Designing a minibinder for 50S ribosomal protein L29

The target was 50S ribosomal protein L29 from Gammaproteobacteria.

Target sequence: MKNNTLQQMKLRNEANKSVKVIEKRIRYLQRELVRASFKGEQKEGLCRKLLRLIKQERLKIQQMQQGVH

Starting binder: GEEEELEEEIERLLRRITNFLMLLEELEADRRTYVRRIRRARARGEREKEREARRELLELIGMSRQLVVVVAALARAIAKAEAKAAKKEAKD

Modelled complex:
């Protein structure tokens, strides 16, 4: 049985997978935000919501990176 | 009145352009991240990771270009509304 180094590598790999999932969500939200931006004032509420959701997803990444090297 | 409506329109336009400028800054930061990922993957011979990062970078560039069009349109709308407000103030 290998030491804590292998365990640390496994934990880092699982965190990287989670970060990639969140990054895909952020990209989707950014695409929707750009599309909504062309709709003008009618979609201003949606644009604000999408900006908030993007911030929330980025905070998840930040928290995961602070907890895993 | 009409003057108050114009000032409210200008404030709404300023909030919208500010939000989209913040998104452009965010997209720029993401682009820098993916440039670094491309360089790292290339240096390590990781062809699949490099290809994936390049796809993401191209998408970010495309979104940035689209958003610049919207920001430019908002800037023109703000200038027009401000010019209209200045004419009304001068007549009073």
């Amino acid at each position: 049985m290998k030491n804590n180094t292998l365990q640390q590598m496994k934990l880092r790999n699982e965190a990287n997978k989670s970060v990639k999932v969140i990054e895909k969500r952020i990209r989707y939200l950014q695409r929707e935000l750009v599309r909504a931006s062309f709709k003008g004032e009618q979609k201003e509420g949606l644009c604000r919501k999408l900006l908030r959701l993007i911030k929330q997803e980025r905070l998840k990444i930040q928290q995961m990176q602070q907890g895993v090297h | 009145g009409e003057e108050e409506e114009l000032e409210e329109e200008i404030e709404r336009l300023l909030r919208r352009i500010t939000n989209f400028l913040m998104l452009l800054e965010e997209l720029e930061a993401d682009r820098r991240t993916y440039v670094r990922r491309i360089r790292r993957a290339r240096a390590r011979g990781e062809r699949e990771k490099e290809r994936e990062a390049r796809r993401e970078l191209l998408e970010l560039i495309g979104m940035s270009r689209q958003l610049v069009v919207v920001v430019a349109a908002l800037a023109r709308a703000i200038a027009k509304a401000e010019a209209k407000a200045a004419k009304k103030e001068a007549k009073d």

All structures and binding effects described here were predicted by computation, and none was measured.

Round 1. E56K seemed, in the prediction, to diminish affinity. The swap replaced a negative side chain with a positive one in the binder's second helix. Neither version could be placed reliably on the target, so no particular contact could be blamed. The starting design remained the incumbent, the best design so far.

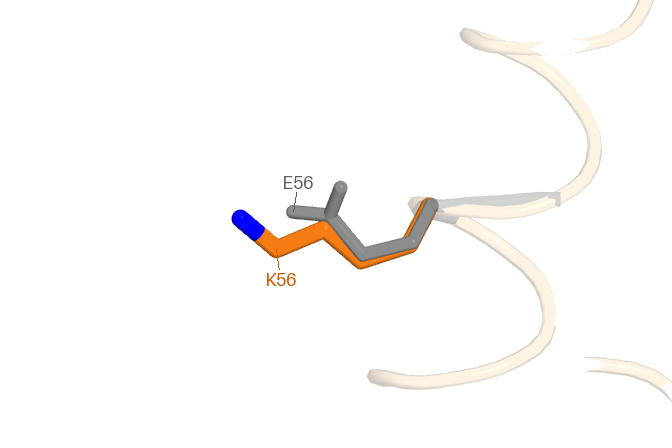
E56K, with the old binder laid onto the new pose and the old side chain in gray and the new in orange; target residues, blue in these close-ups, are too distant to be drawn here. These views use one predicted model apiece and draw its polar contacts as dashes; the description keeps to bonds found in a majority of the models.

Round 2. On this prediction, N19S made binding about the same. This first-helix position went from one small polar residue to a smaller one. The asparagine had no dependable placement, and the serine only grazed the target's L51, probably offering little to that nonpolar side chain. The swap was not kept.

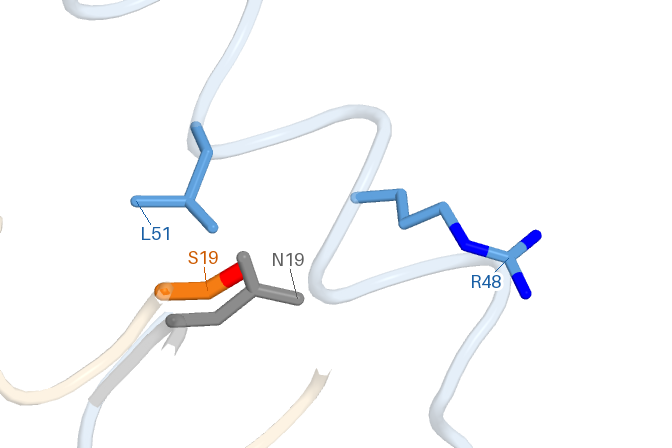
N19S, with the target's R48 and L51.

Round 3. With R15K in the binder, predicted binding to the target stayed put. Lysine preserved the positive charge at this first-helix position while giving up arginine's broad, flat tip. The docking was uncertain before and after, so the round said little about which suited the target. R15 stayed.

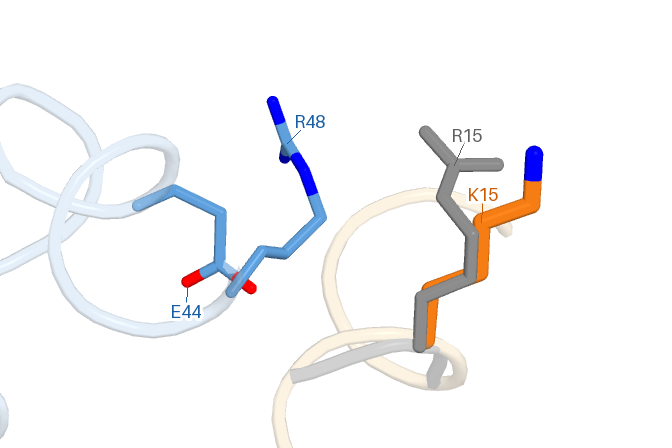
R15K, with the target's E44 and R48.

Round 4. E26N gave what was likely a poorer binder than the incumbent, according to the model. It shortened a first-helix side chain and removed its negative charge. With no trustworthy arrangement for either complex, the contacts could not explain the decline, and E26 was retained.

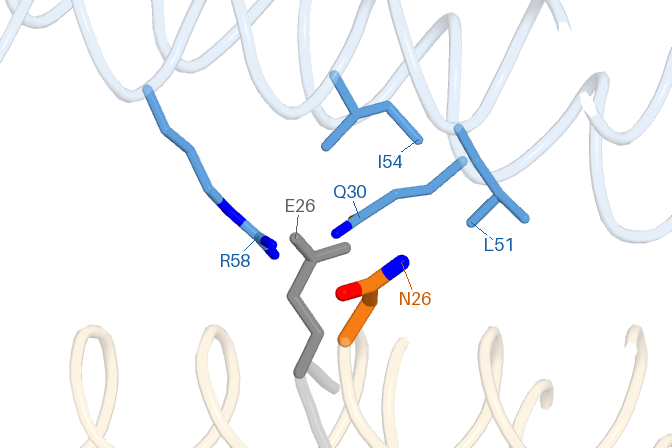
E26N, with the target's Q30, L51, I54 and R58.

Round 5. R12A had no real effect on predicted binding. It cut a long, charged side chain in the first helix back to a methyl group. Because neither design had a settled position on the target, this was weak evidence that the arginine was dispensable. The incumbent was unchanged.

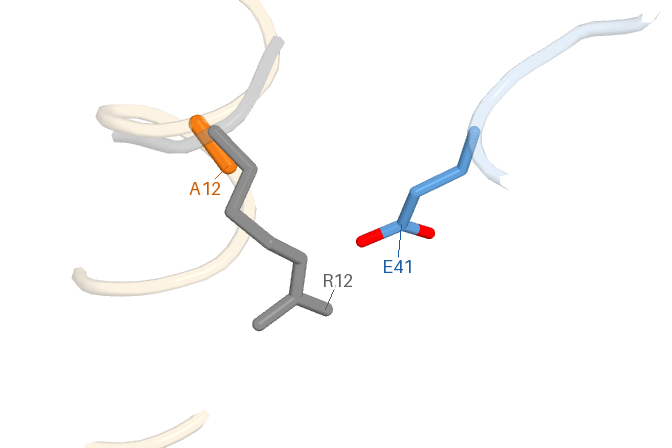
R12A, with the target's E41.

Round 6. L27Y appeared to lower the modelled affinity. The swap put a bulkier, hydroxyl-bearing aromatic ring in place of a leucine on the binder's first helix. Both versions again lacked a reliable docking, which left the cause unknown. It was discarded.

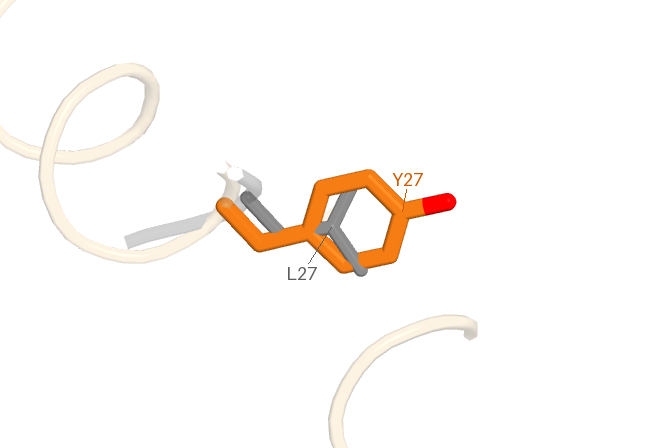
L27Y, with the old binder laid onto the new pose and no target residue near enough to be drawn.

Round 7. By the prediction, L23F made binding much stronger. With leucine at this first-helix position, the binder had no well-defined place on the target. With phenylalanine it did, and the ring lay against the target's Q30, L33, V34 and L51. That patch is mostly nonpolar, and a broad, rigid ring probably covered it more fully than leucine could, anchoring the helix. This design became the incumbent.

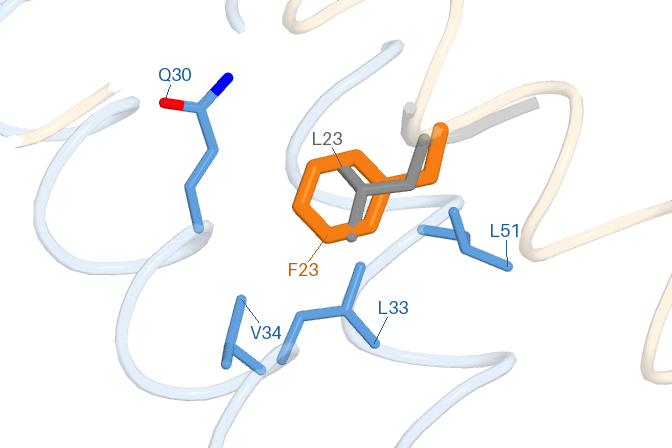
L23F, with the target's Q30, L33, V34 and L51.

Round 8. When R16F was made in the new incumbent, predicted binding fell sharply. R16, on the first helix, had rested against the target's loop residues G40 and E41 and the nearby helical E44. With phenylalanine, the binder could no longer be placed with confidence. A positive side chain plausibly suited those acidic neighbors better than a hydrophobic ring did, although the modelled contact was packing and not a salt bridge. R16 was kept.

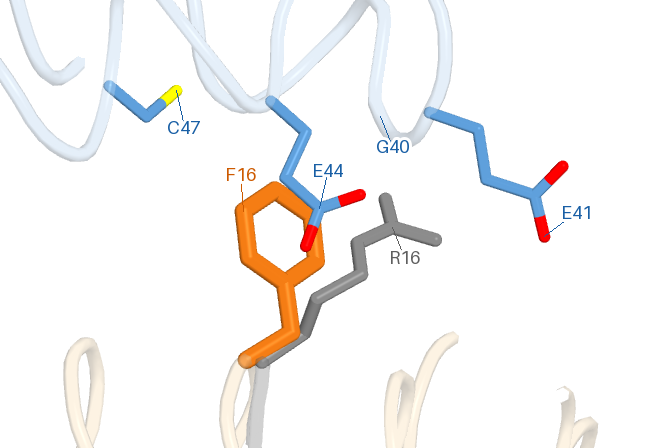
R16F, with the target's G40, E41, E44 and C47.

Round 9. L60I yielded a binder predicted to be on par with the incumbent. Leucine and isoleucine, at this second-helix position, both leaned on the target's R27. An arginine's hydrocarbon stem can serve as a packing surface, and moving the branch point of the binder's side chain apparently mattered little to it. L60 stayed.

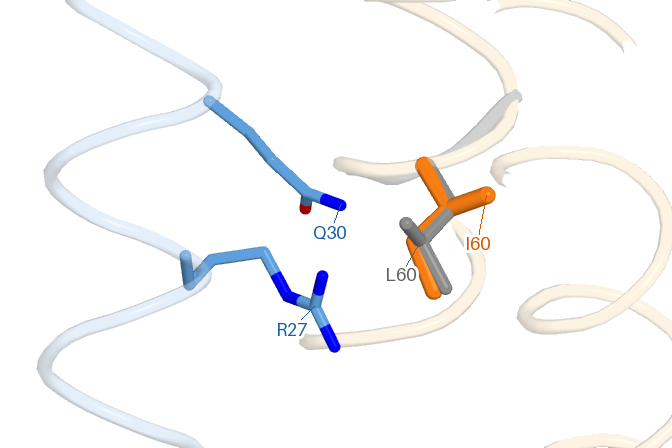
L60I, with the target's R27 and Q30.

Round 10. F23N was strongly unfavorable for computed binding. The ring that had covered the target's Q30, L33, V34 and L51 gave way to a small polar amide, and the docking became uncertain again. Since leucine had also failed to settle the complex, the position seemed to need a large nonpolar surface, perhaps specifically an aromatic one. F23 remained.

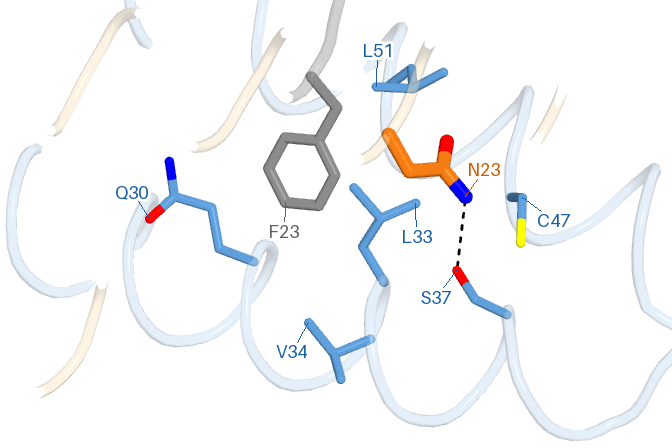
F23N, with the target's Q30, L33, V34, S37, C47 and L51.

Round 11. R37H seemed to reduce the predicted affinity. The binder's R37, on the first helix, had formed a salt bridge with the target's E23, whereas histidine made no lasting contact with the target. Histidine is shorter and mostly uncharged at neutral pH, so it probably lacked both the reach and the charge for that pairing. The swap was dropped.

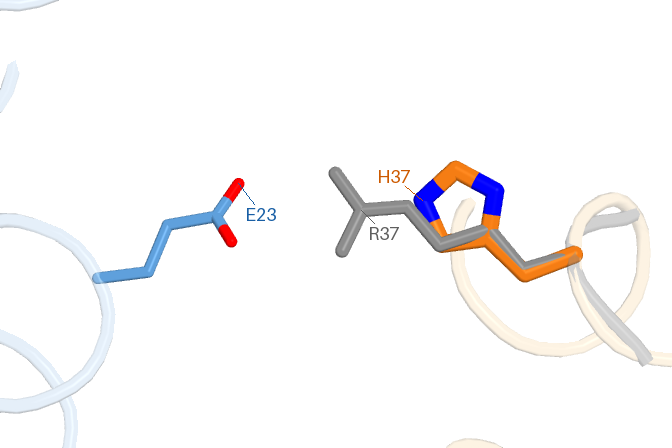
R37H, with the target's E23.

Round 12. On this prediction, N19L strengthened binding greatly. N19 had touched only the target's L51, while leucine nestled against C47 and R48 as well. Elsewhere on the first helix, the binder's M22 gained contact with the target's L51, and its L27 with the target's Q30. A nonpolar side chain one turn from F23 probably extended the hydrophobic patch and seated the helix more snugly, as polar asparagine and serine were less suited to do. The design carrying both L23F and N19L became the incumbent.

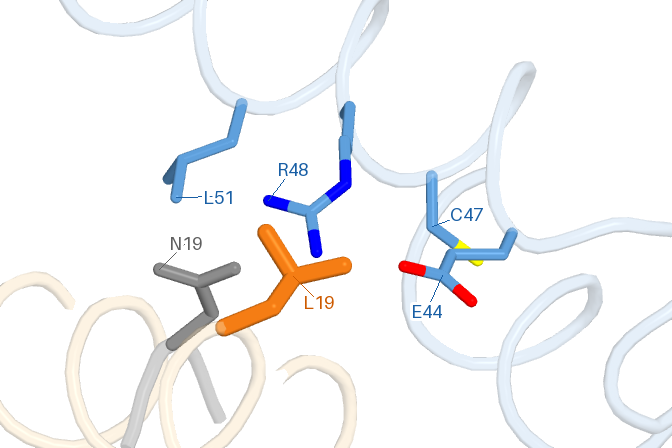
N19L, with the target's E44, C47, R48 and L51.

Round 13. With A77K, computed binding to the target held steady. Neither alanine nor lysine at this second-helix position made a persistent contact with the target. The longer, charged side chain presumably had nothing there to pair with or disturb. It was not adopted.

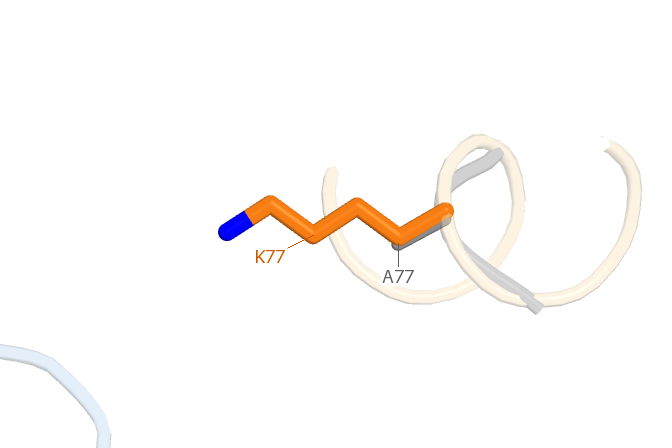
A77K, with no target residue near enough to be drawn.

Round 14. R16F, now tried with L19 present, gave a likely poorer binder than the incumbent in the model. This time the complex held together, and phenylalanine lay against the same target residues as arginine had: G40, E41 and E44. The added hydrophobic contact from L19 may have cushioned the loss, which was smaller than in round 8. Keeping the same neighbors was evidently not enough, again suggesting that this acidic spot preferred a positive charge. R16 stayed.

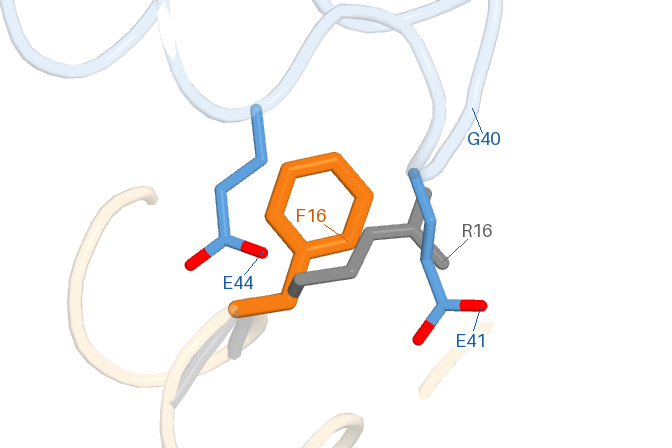
R16F, with the target's G40, E41 and E44.

Round 15. L60I, repeated in the current incumbent, had essentially no effect on predicted binding. Isoleucine once more took over leucine's contact with the target's R27. The binder's Y34 also gained a hydrogen bond to the target's E23, but this brought no clear benefit, a reminder that an extra modelled contact need not improve a design. L60 was retained.

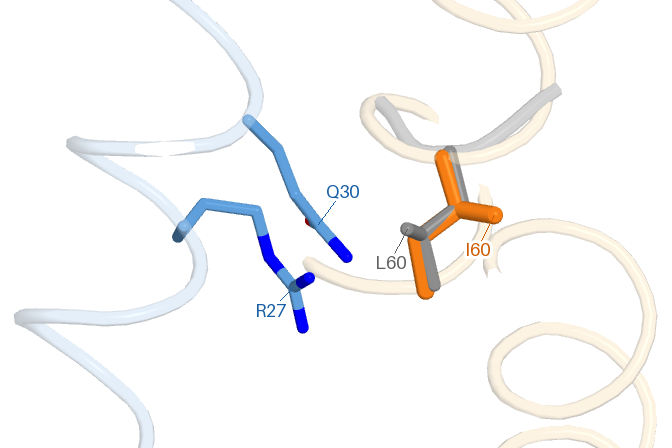
L60I, with the target's R27 and Q30.

Round 16. E26I seemed to leave the modelled affinity intact. E26 had pressed against the target's I54 and formed a salt bridge with its R58. Isoleucine gave up that bridge but packed against I54, K55 and R58, and the hydrogen bond from the binder's Y34 to the target's E23 appeared again. Added nonpolar contact may have offset the lost charge pairing. Asparagine in round 4 offered neither charge nor much nonpolar surface, which would fit, though that complex was poorly defined. E26 stayed.

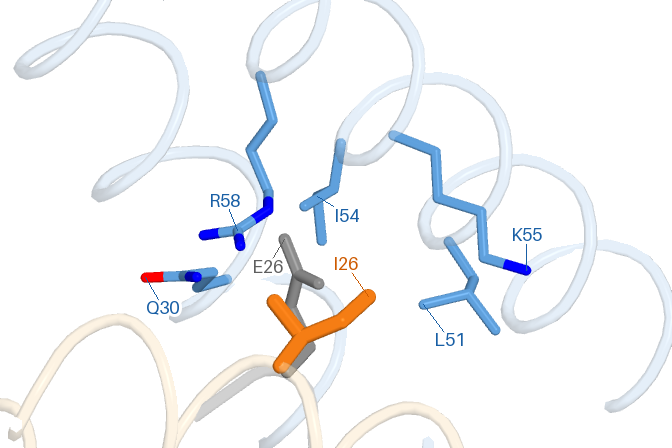
E26I, with the target's Q30, L51, I54, K55 and R58.

Round 17. By this prediction, Q66K made binding no different to speak of. Glutamine and lysine on the second helix both lay against the target's V34 and F38. The contact probably depended on the carbon stem the two side chains share, with the polar tip mattering little. The swap was not kept.

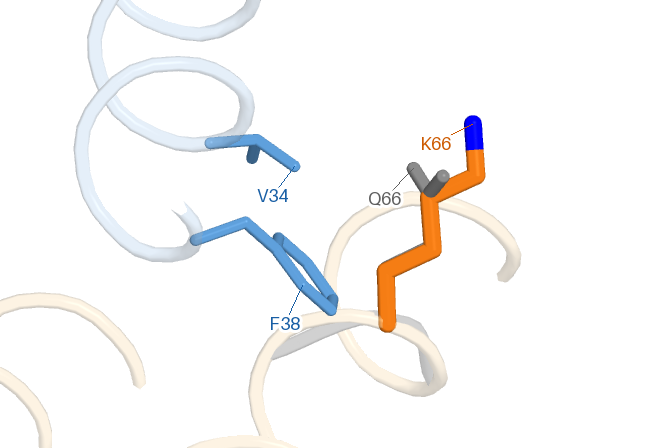
Q66K, with the target's V34 and F38.

The best design overall was the incumbent from round 12. It differed from the start only by L23F and N19L, had a confidently modelled interface, and was predicted to bind far better.

Final binder: GEEEELEEEIERLLRRITLFLMFLEELEADRRTYVRRIRRARARGEREKEREARRELLELIGMSRQLVVVVAALARAIAKAEAKAAKKEAKD

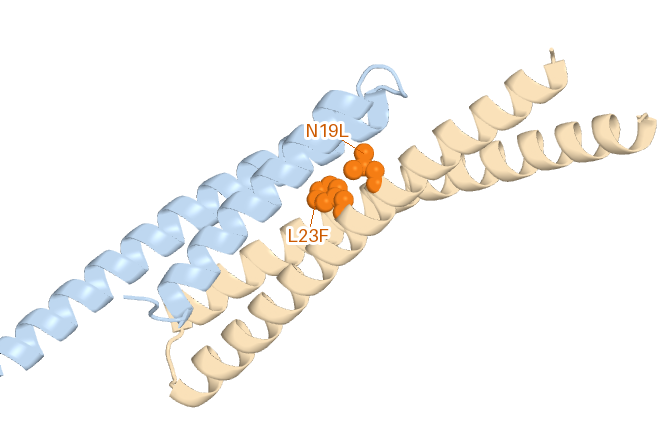
The whole final complex, with the target in pale blue, the binder in pale orange and the side chains that differ from the start as orange spheres.

The predictions favored a hydrophobic center on the binder's first helix. Position 23 wanted a large aromatic side chain over the target's Q30, L33, V34 and L51, and position 19 wanted a nonpolar one such as leucine against the target's C47, R48 and L51. The binder's F20, M22 and L27 flanked these anchors, while its M63, V69 and V70 added second-helix packing around the target's V34, S37 and F38. Of these supporting positions, only 27 was varied, and only before the docking was clear.

Around that center, the models favored complementary charges. Arginine did best at binder position 16, beside the target's E41 and E44, and at position 37, opposite the target's E23. In the final model, the binder's R12 also paired with the target's E41, and its acidic E26, D30, E56 and E59 met the target's basic patch of R27, R31 and R58. Those pairings were less firmly established, and isoleucine served about as well as glutamate at 26.

There was some latitude at binder positions 60, 66 and 77, where the swaps changed little. The predictions argued against small polar residues at 19 and 23, phenylalanine at 16 and histidine at 37. More tentatively, because they were tried only in poorly defined complexes, they also disfavored asparagine at 26, tyrosine at 27 and lysine at 56.